Interviewer: Which surface of the target does this binder cover?

Designer: The target is a bacterial AIG2 family protein. Two helices of the 79-residue minibinder lie across its strands and neighbouring loops, where hydrophobic side chains are bordered by charged ones, and the binder's tail reaches a separate patch. Every statement about binding rests on a predicted interface score, and the structures too are computed, not measured.

Interviewer: The target sequence is: MLHWYFAYGSNLDTGRLEDRVGRRNIEWRLARLDGYRLSFDKPANDGSGYAMVVPEKGHTVHGVLYTLQDHELEKLDKHEGAHKRQYVRRTITVTTHEGDSISAECYFAVSPSSGLRPRRVYLDLIINGAKGHNLSPAYIEWLQSLTAVDD

The starting binder, our first parent, is: SKEVEELKSELKSLLKQLEELAKKNGINSEFFENMAKQQGPELKDEKDPEFLRGLISYVKTLLESEERRSKSSGKDPDQ

The first round swaps the binder's last residue. What does Q79N do?

Designer: Gln79 hydrogen-bonds to target Tyr5 and Glu80 amid several tyrosines. The swap leaves the score about level. Asn79 finds no stable partner and the binder shifts, suggesting that those contacts contribute little.

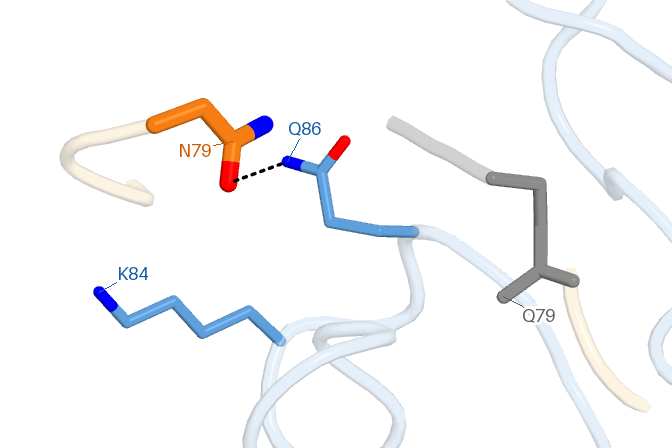
Q79N near target Lys84 and Gln86, with the old binder overlaid on the new pose, the old side chain gray, the new orange and target residues blue. In every panel, a dashed line is a polar contact in that particular model; the text follows the consensus of the predictions, so the two can differ.

Interviewer: What about E30K, in the second helix?

Designer: Glu30 only grazes target Ser114. Predicted binding is essentially unchanged, and Lys30 makes no lasting contact.

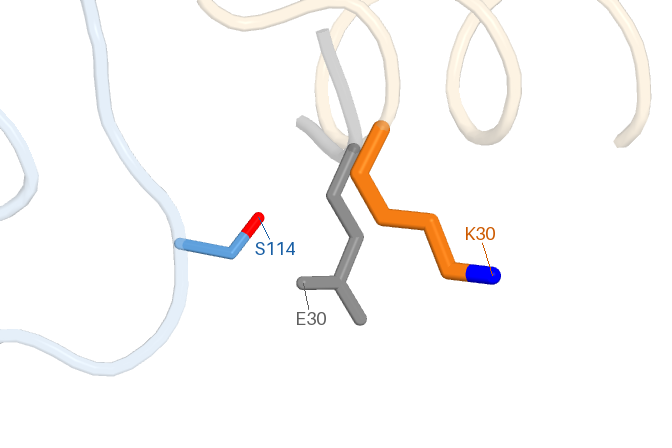
E30K beside target Ser114.

Interviewer: And Q79Y?

Designer: This puts a ring in place of the same hydrogen-bonding glutamine. It is expected to neither help nor hurt. Like asparagine, tyrosine fails to settle on the target.

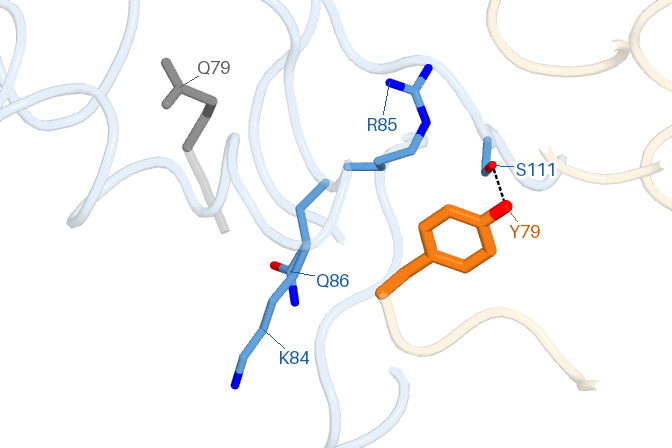
Q79Y near target Lys84, Arg85 and Gln86, with the old binder overlaid on the new pose.

Interviewer: How does Y58L+P77L fare?

Designer: Tyr58, in the third helix, rests on target Val54, Pro55 and Phe108, while the tail's Pro77 meets target Glu80, Gln86 and Tyr87. The pair is far inferior by the score, and no reliable pose emerges. Losing the aromatic ring is a plausible cause, but neither swap is isolated.

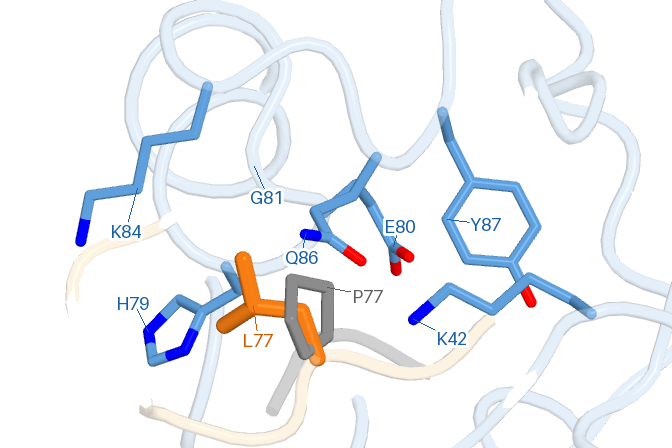
P77L among target residues including Lys42, Glu80, Gln86 and Tyr87.

Interviewer: What happens with R69F?

Designer: Arg69, further along the third helix, has no regular partner. The score hardly moves. Phe69 merely brushes target Arg85, probably burying little of its ring.

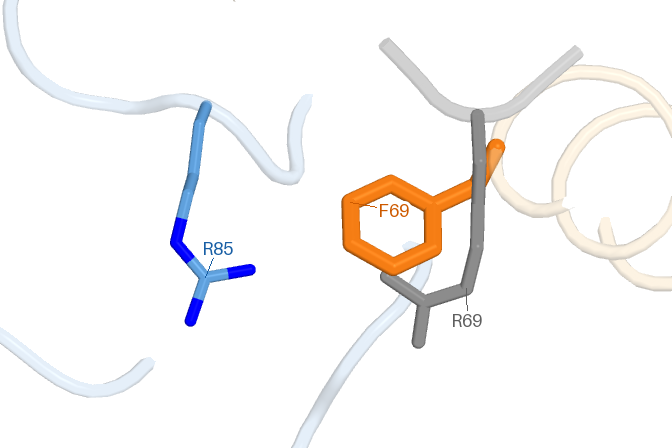
R69F beside target Arg85.

Interviewer: And G74D?

Designer: The backbone of Gly74 hydrogen-bonds to target Asn45. The swap is predicted to be neutral, although Asp74 keeps only a glancing contact with that residue.

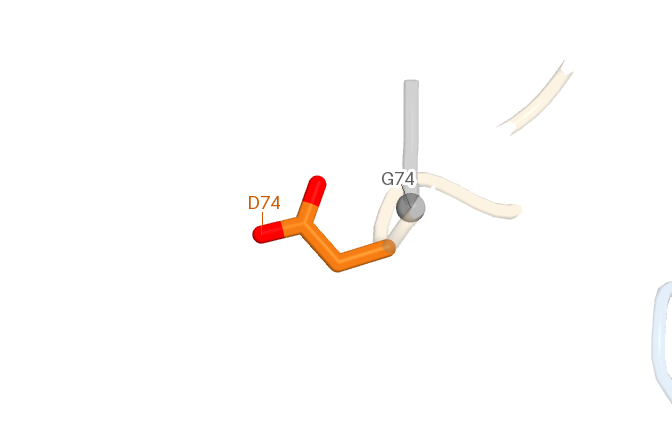
G74D, with no target residue near enough to draw.

Interviewer: What about S73Y+Q79R?

Designer: Ser73 hydrogen-bonds to target Lys84, and Gln79 sits among the target's tyrosines. The pair scores much like the parent. The binder shifts and neither new residue holds a contact, again suggesting that this end matters little.

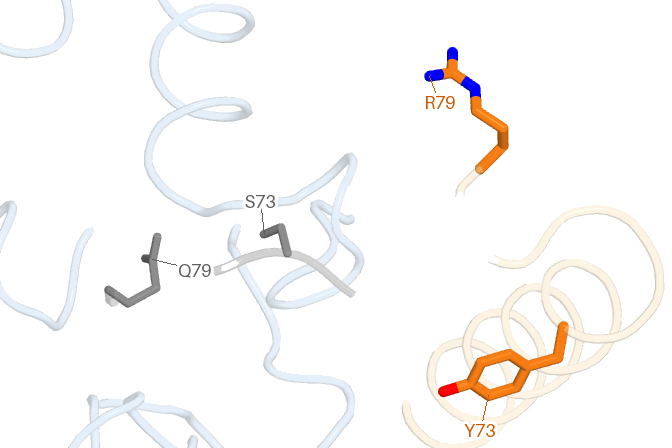
S73Y+Q79R, with the old binder overlaid on the new pose and no target residue near enough to draw.

Interviewer: What does L55A+T61I do?

Designer: Both sit in the third helix. Leu55 touches target Pro55, while Thr61 touches target Val88 and hydrogen-bonds to Arg90. The pair is predicted to boost binding and becomes the parent. Ala55 still meets target Pro55, and Ile61 nestles against target Val88, Arg90 and Phe108. In the shifted pose, binder Gly54 hydrogen-bonds to target Tyr36, and binder Tyr58 to the backbone of target Ala109. Isoleucine may suit this largely hydrophobic patch, though the credit belongs to the pair.

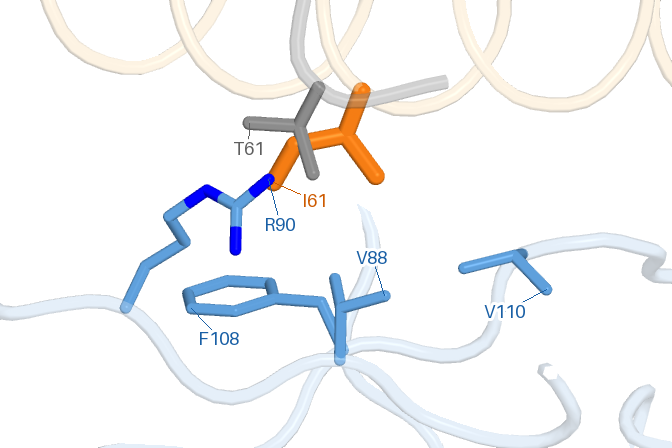
T61I with target Val88, Arg90, Phe108 and Val110.

Interviewer: From that parent, how does Y58P+I61V fare?

Designer: Tyr58 and Ile61 both lean on target Phe108, alongside their other contacts. The swaps are expected to hurt greatly, and the binder cannot be placed with confidence. Proline removes the ring and may distort the helix, but the smaller valine could also contribute.

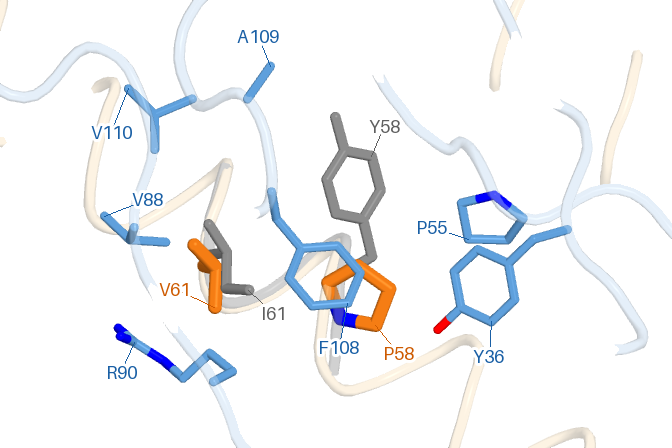
Y58P+I61V overlaid on the parent's pose, near target Pro55, Val88 and Phe108.

Interviewer: And L62A?

Designer: Leu62 lies against target Val110 and Pro112. Predicted binding stays about the same. The pose adjusts and Ala62 scarcely reaches target Val110, so bulk here seems dispensable. The parent keeps leucine.

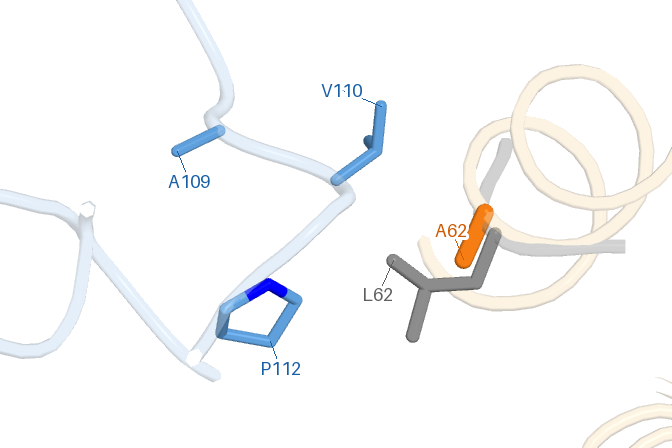
L62A with target Ala109, Val110 and Pro112.

Interviewer: What about E64D?

Designer: Glu64 forms a salt bridge with target Arg90. The variant is inferior by the score. Asp64 keeps the bridge, but binder Phe31 loses its backbone hydrogen bond to target Ser114, and binder Ala55 leaves target Pro55. Perhaps reaching the arginine with a shorter side chain strains the fit elsewhere.

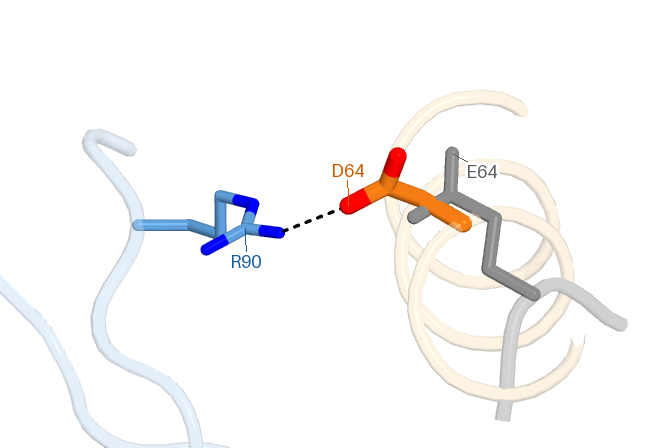
E64D beside target Arg90.

Interviewer: What comes of F31Q+R69A?

Designer: Phe31, in the second helix, fits among target Asp41, Met52, Val54 and Pro112, whereas Arg69 just skims target Ser111. The pair is predicted to diminish binding sharply, leaving no dependable pose. I suspect the lost phenyl ring, given its fuller contacts, though this round cannot separate the swaps.

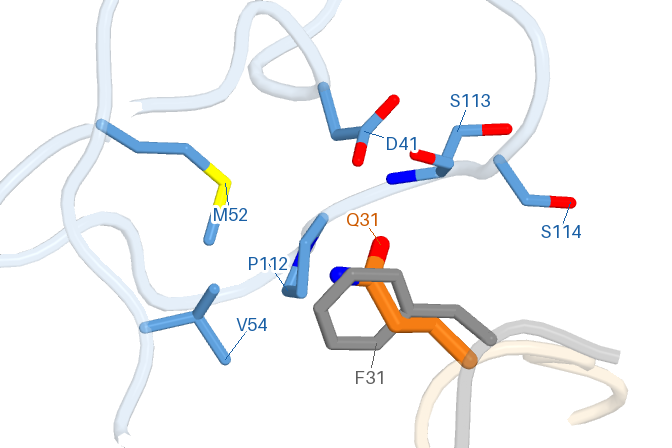
F31Q among target residues including Asp41, Met52, Val54 and Pro112.

Interviewer: And F51T?

Designer: Phe51, early in the third helix, covers target Gly35, Pro55, Glu56 and Lys57. The swap is expected to hurt. Thr51 holds no contact, probably because it is too short to span that surface.

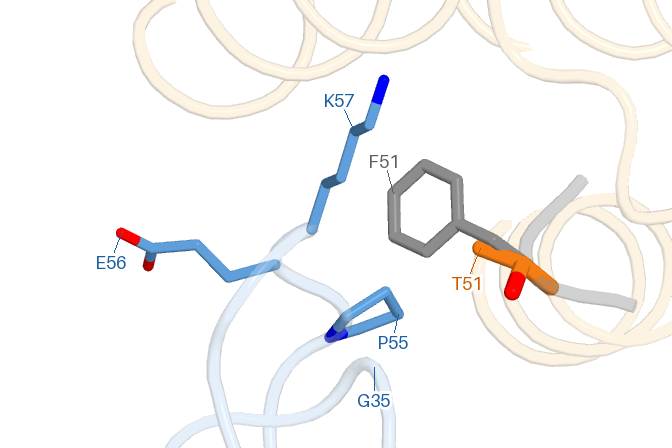
F51T with target Gly35, Pro55, Glu56 and Lys57.

Interviewer: How does F31P do?

Designer: It replaces the ring lying against target Met52 and Val54, and is far inferior by the score. Pro31 reaches only target Pro112 and Ser113, the binder moves, and its Tyr58 loses the bond to target Ala109. Both lost packing and proline's backbone constraints may be responsible.

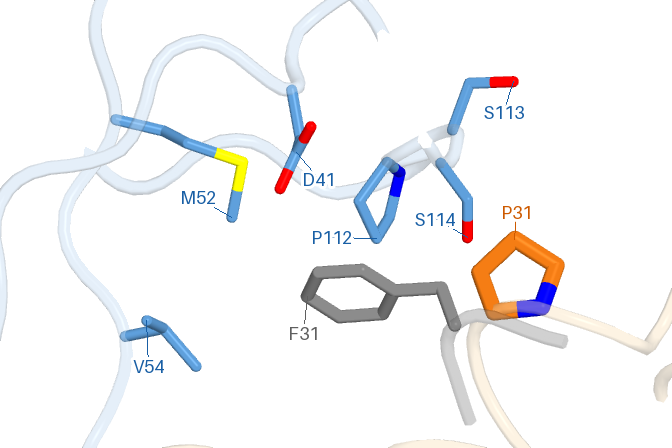
F31P near target Met52, Val54, Pro112 and Ser113.

Interviewer: What about F51A?

Designer: This trims the ring covering target Gly35 and Pro55 through Lys57 to a methyl group. It is predicted to diminish binding greatly. Ala51 has no steady partner, the pose changes, and binder Glu46 loses its salt bridge to target Lys57. As with threonine, a small side chain apparently cannot replace the ring.

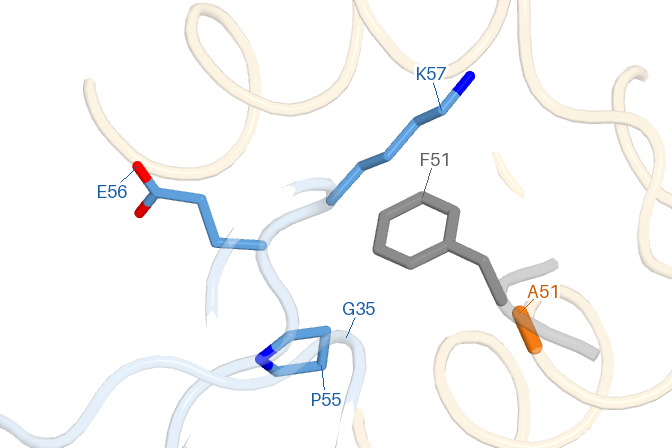
F51A with target Gly35, Pro55, Glu56 and Lys57.

Interviewer: And D48W?

Designer: Asp48, near the start of the third helix, makes only slight contact with target Lys57. The variant is far superior by the score and becomes the parent. Trp48 lies against that lysine, plausibly because a broad ring suits its long hydrocarbon stem and positive tip. The backbone of binder Gly40 also bonds to the lysine, while binder Met35 and Pro41 gain contact with target Val54 and Gly58, respectively.

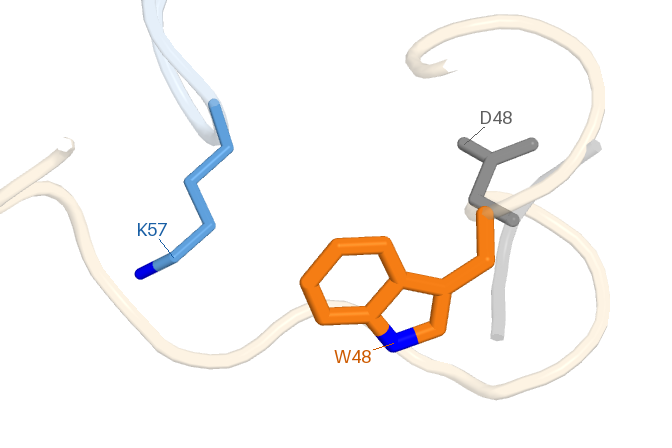
D48W beside target Lys57.

Interviewer: What does E42K+E64Q do to this parent?

Designer: Glu42, in a binder loop, grazes target Lys57, and Glu64 pairs with target Arg90. The combination is expected to hurt badly, and its placement is uncertain. Removing negative charge near two positive target residues could explain this, though either swap might dominate.

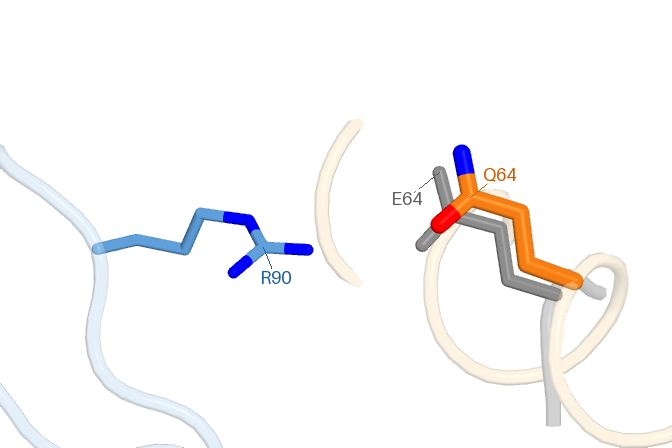
E64Q overlaid on the parent's pose, beside target Arg90.

Interviewer: How about F51A+S72E?

Designer: Phe51 still covers the patch around target Pro55, while Ser72 has no consistent contact. The pair is far inferior by the score, with no trustworthy pose. F51A alone carries a large penalty in the previous parent, so it probably accounts for much of this.

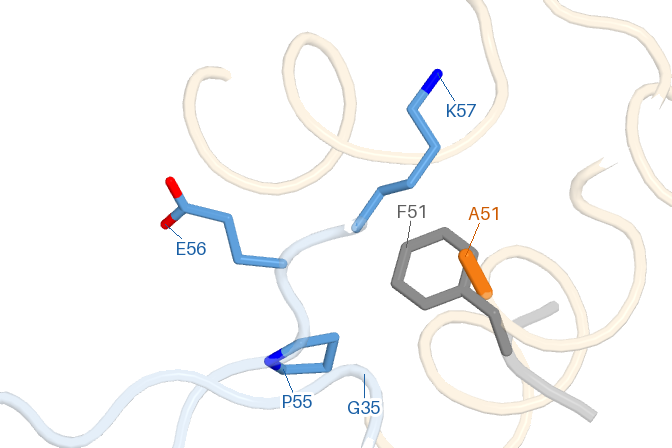
F51A near target Gly35, Pro55, Glu56 and Lys57.

Interviewer: And Q38W?

Designer: Gln38, in the loop after the second helix, hydrogen-bonds to the backbone of target Pro55 and Lys57. The swap is predicted to diminish binding severely. Trp38 rests on target Pro55 and Glu56, but the binder shifts, and its Gly40 and Pro41 lose their respective holds on target Lys57 and Gly58. Added bulk seems a poor substitute for those hydrogen bonds.

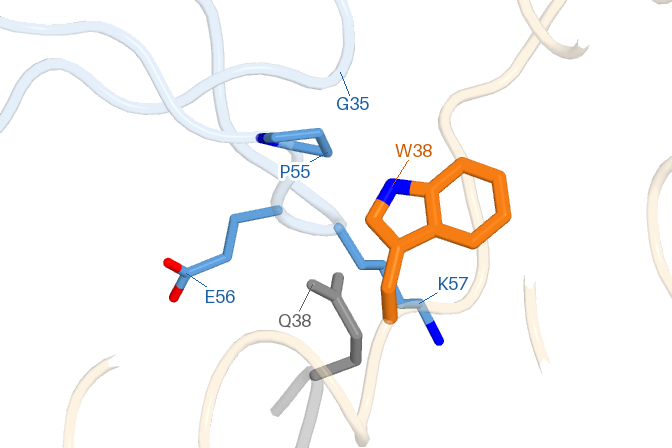
Q38W with target Gly35, Pro55, Glu56 and Lys57.

Interviewer: Which design is best overall?

Designer: The one carrying D48W+L55A+T61I, which is far superior to the start by the score and has a confidently predicted interface. Its sequence is: SKEVEELKSELKSLLKQLEELAKKNGINSEFFENMAKQQGPELKDEKWPEFLRGAISYVKILLESEERRSKSSGKDPDQ

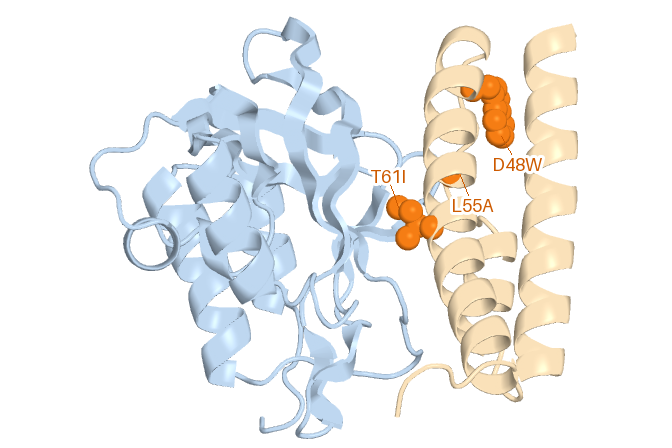
The final complex, with the target pale blue, the binder pale orange and side chains that differ from the start as orange spheres.

Interviewer: What does this target want from a binder?

Designer: The predictions favor aromatic side chains at binder position 31, against target Met52, Val54 and Pro112; at 51, over target Gly35 and Pro55 through Lys57; and at 48, along target Lys57. Binder Tyr58 and Ile61 appear to suit the patch around target Phe108, and alanine suffices at 55, though that evidence comes from paired swaps. Among polar residues, the predictions favor binder Gln38, bonding to the target's backbone, and Glu64, rather than the shorter aspartate, opposite target Arg90.

They argue against shrinking binder Phe51, placing proline at helical contact positions, crowding position 38 with tryptophan and, less certainly, removing the acids at 42 and 64 together. Swaps confined to binder positions 30, 62, 69, 73, 74 and 79 make little predicted difference, so the interface appears to rest on the aromatic anchors and the polar contacts beside them.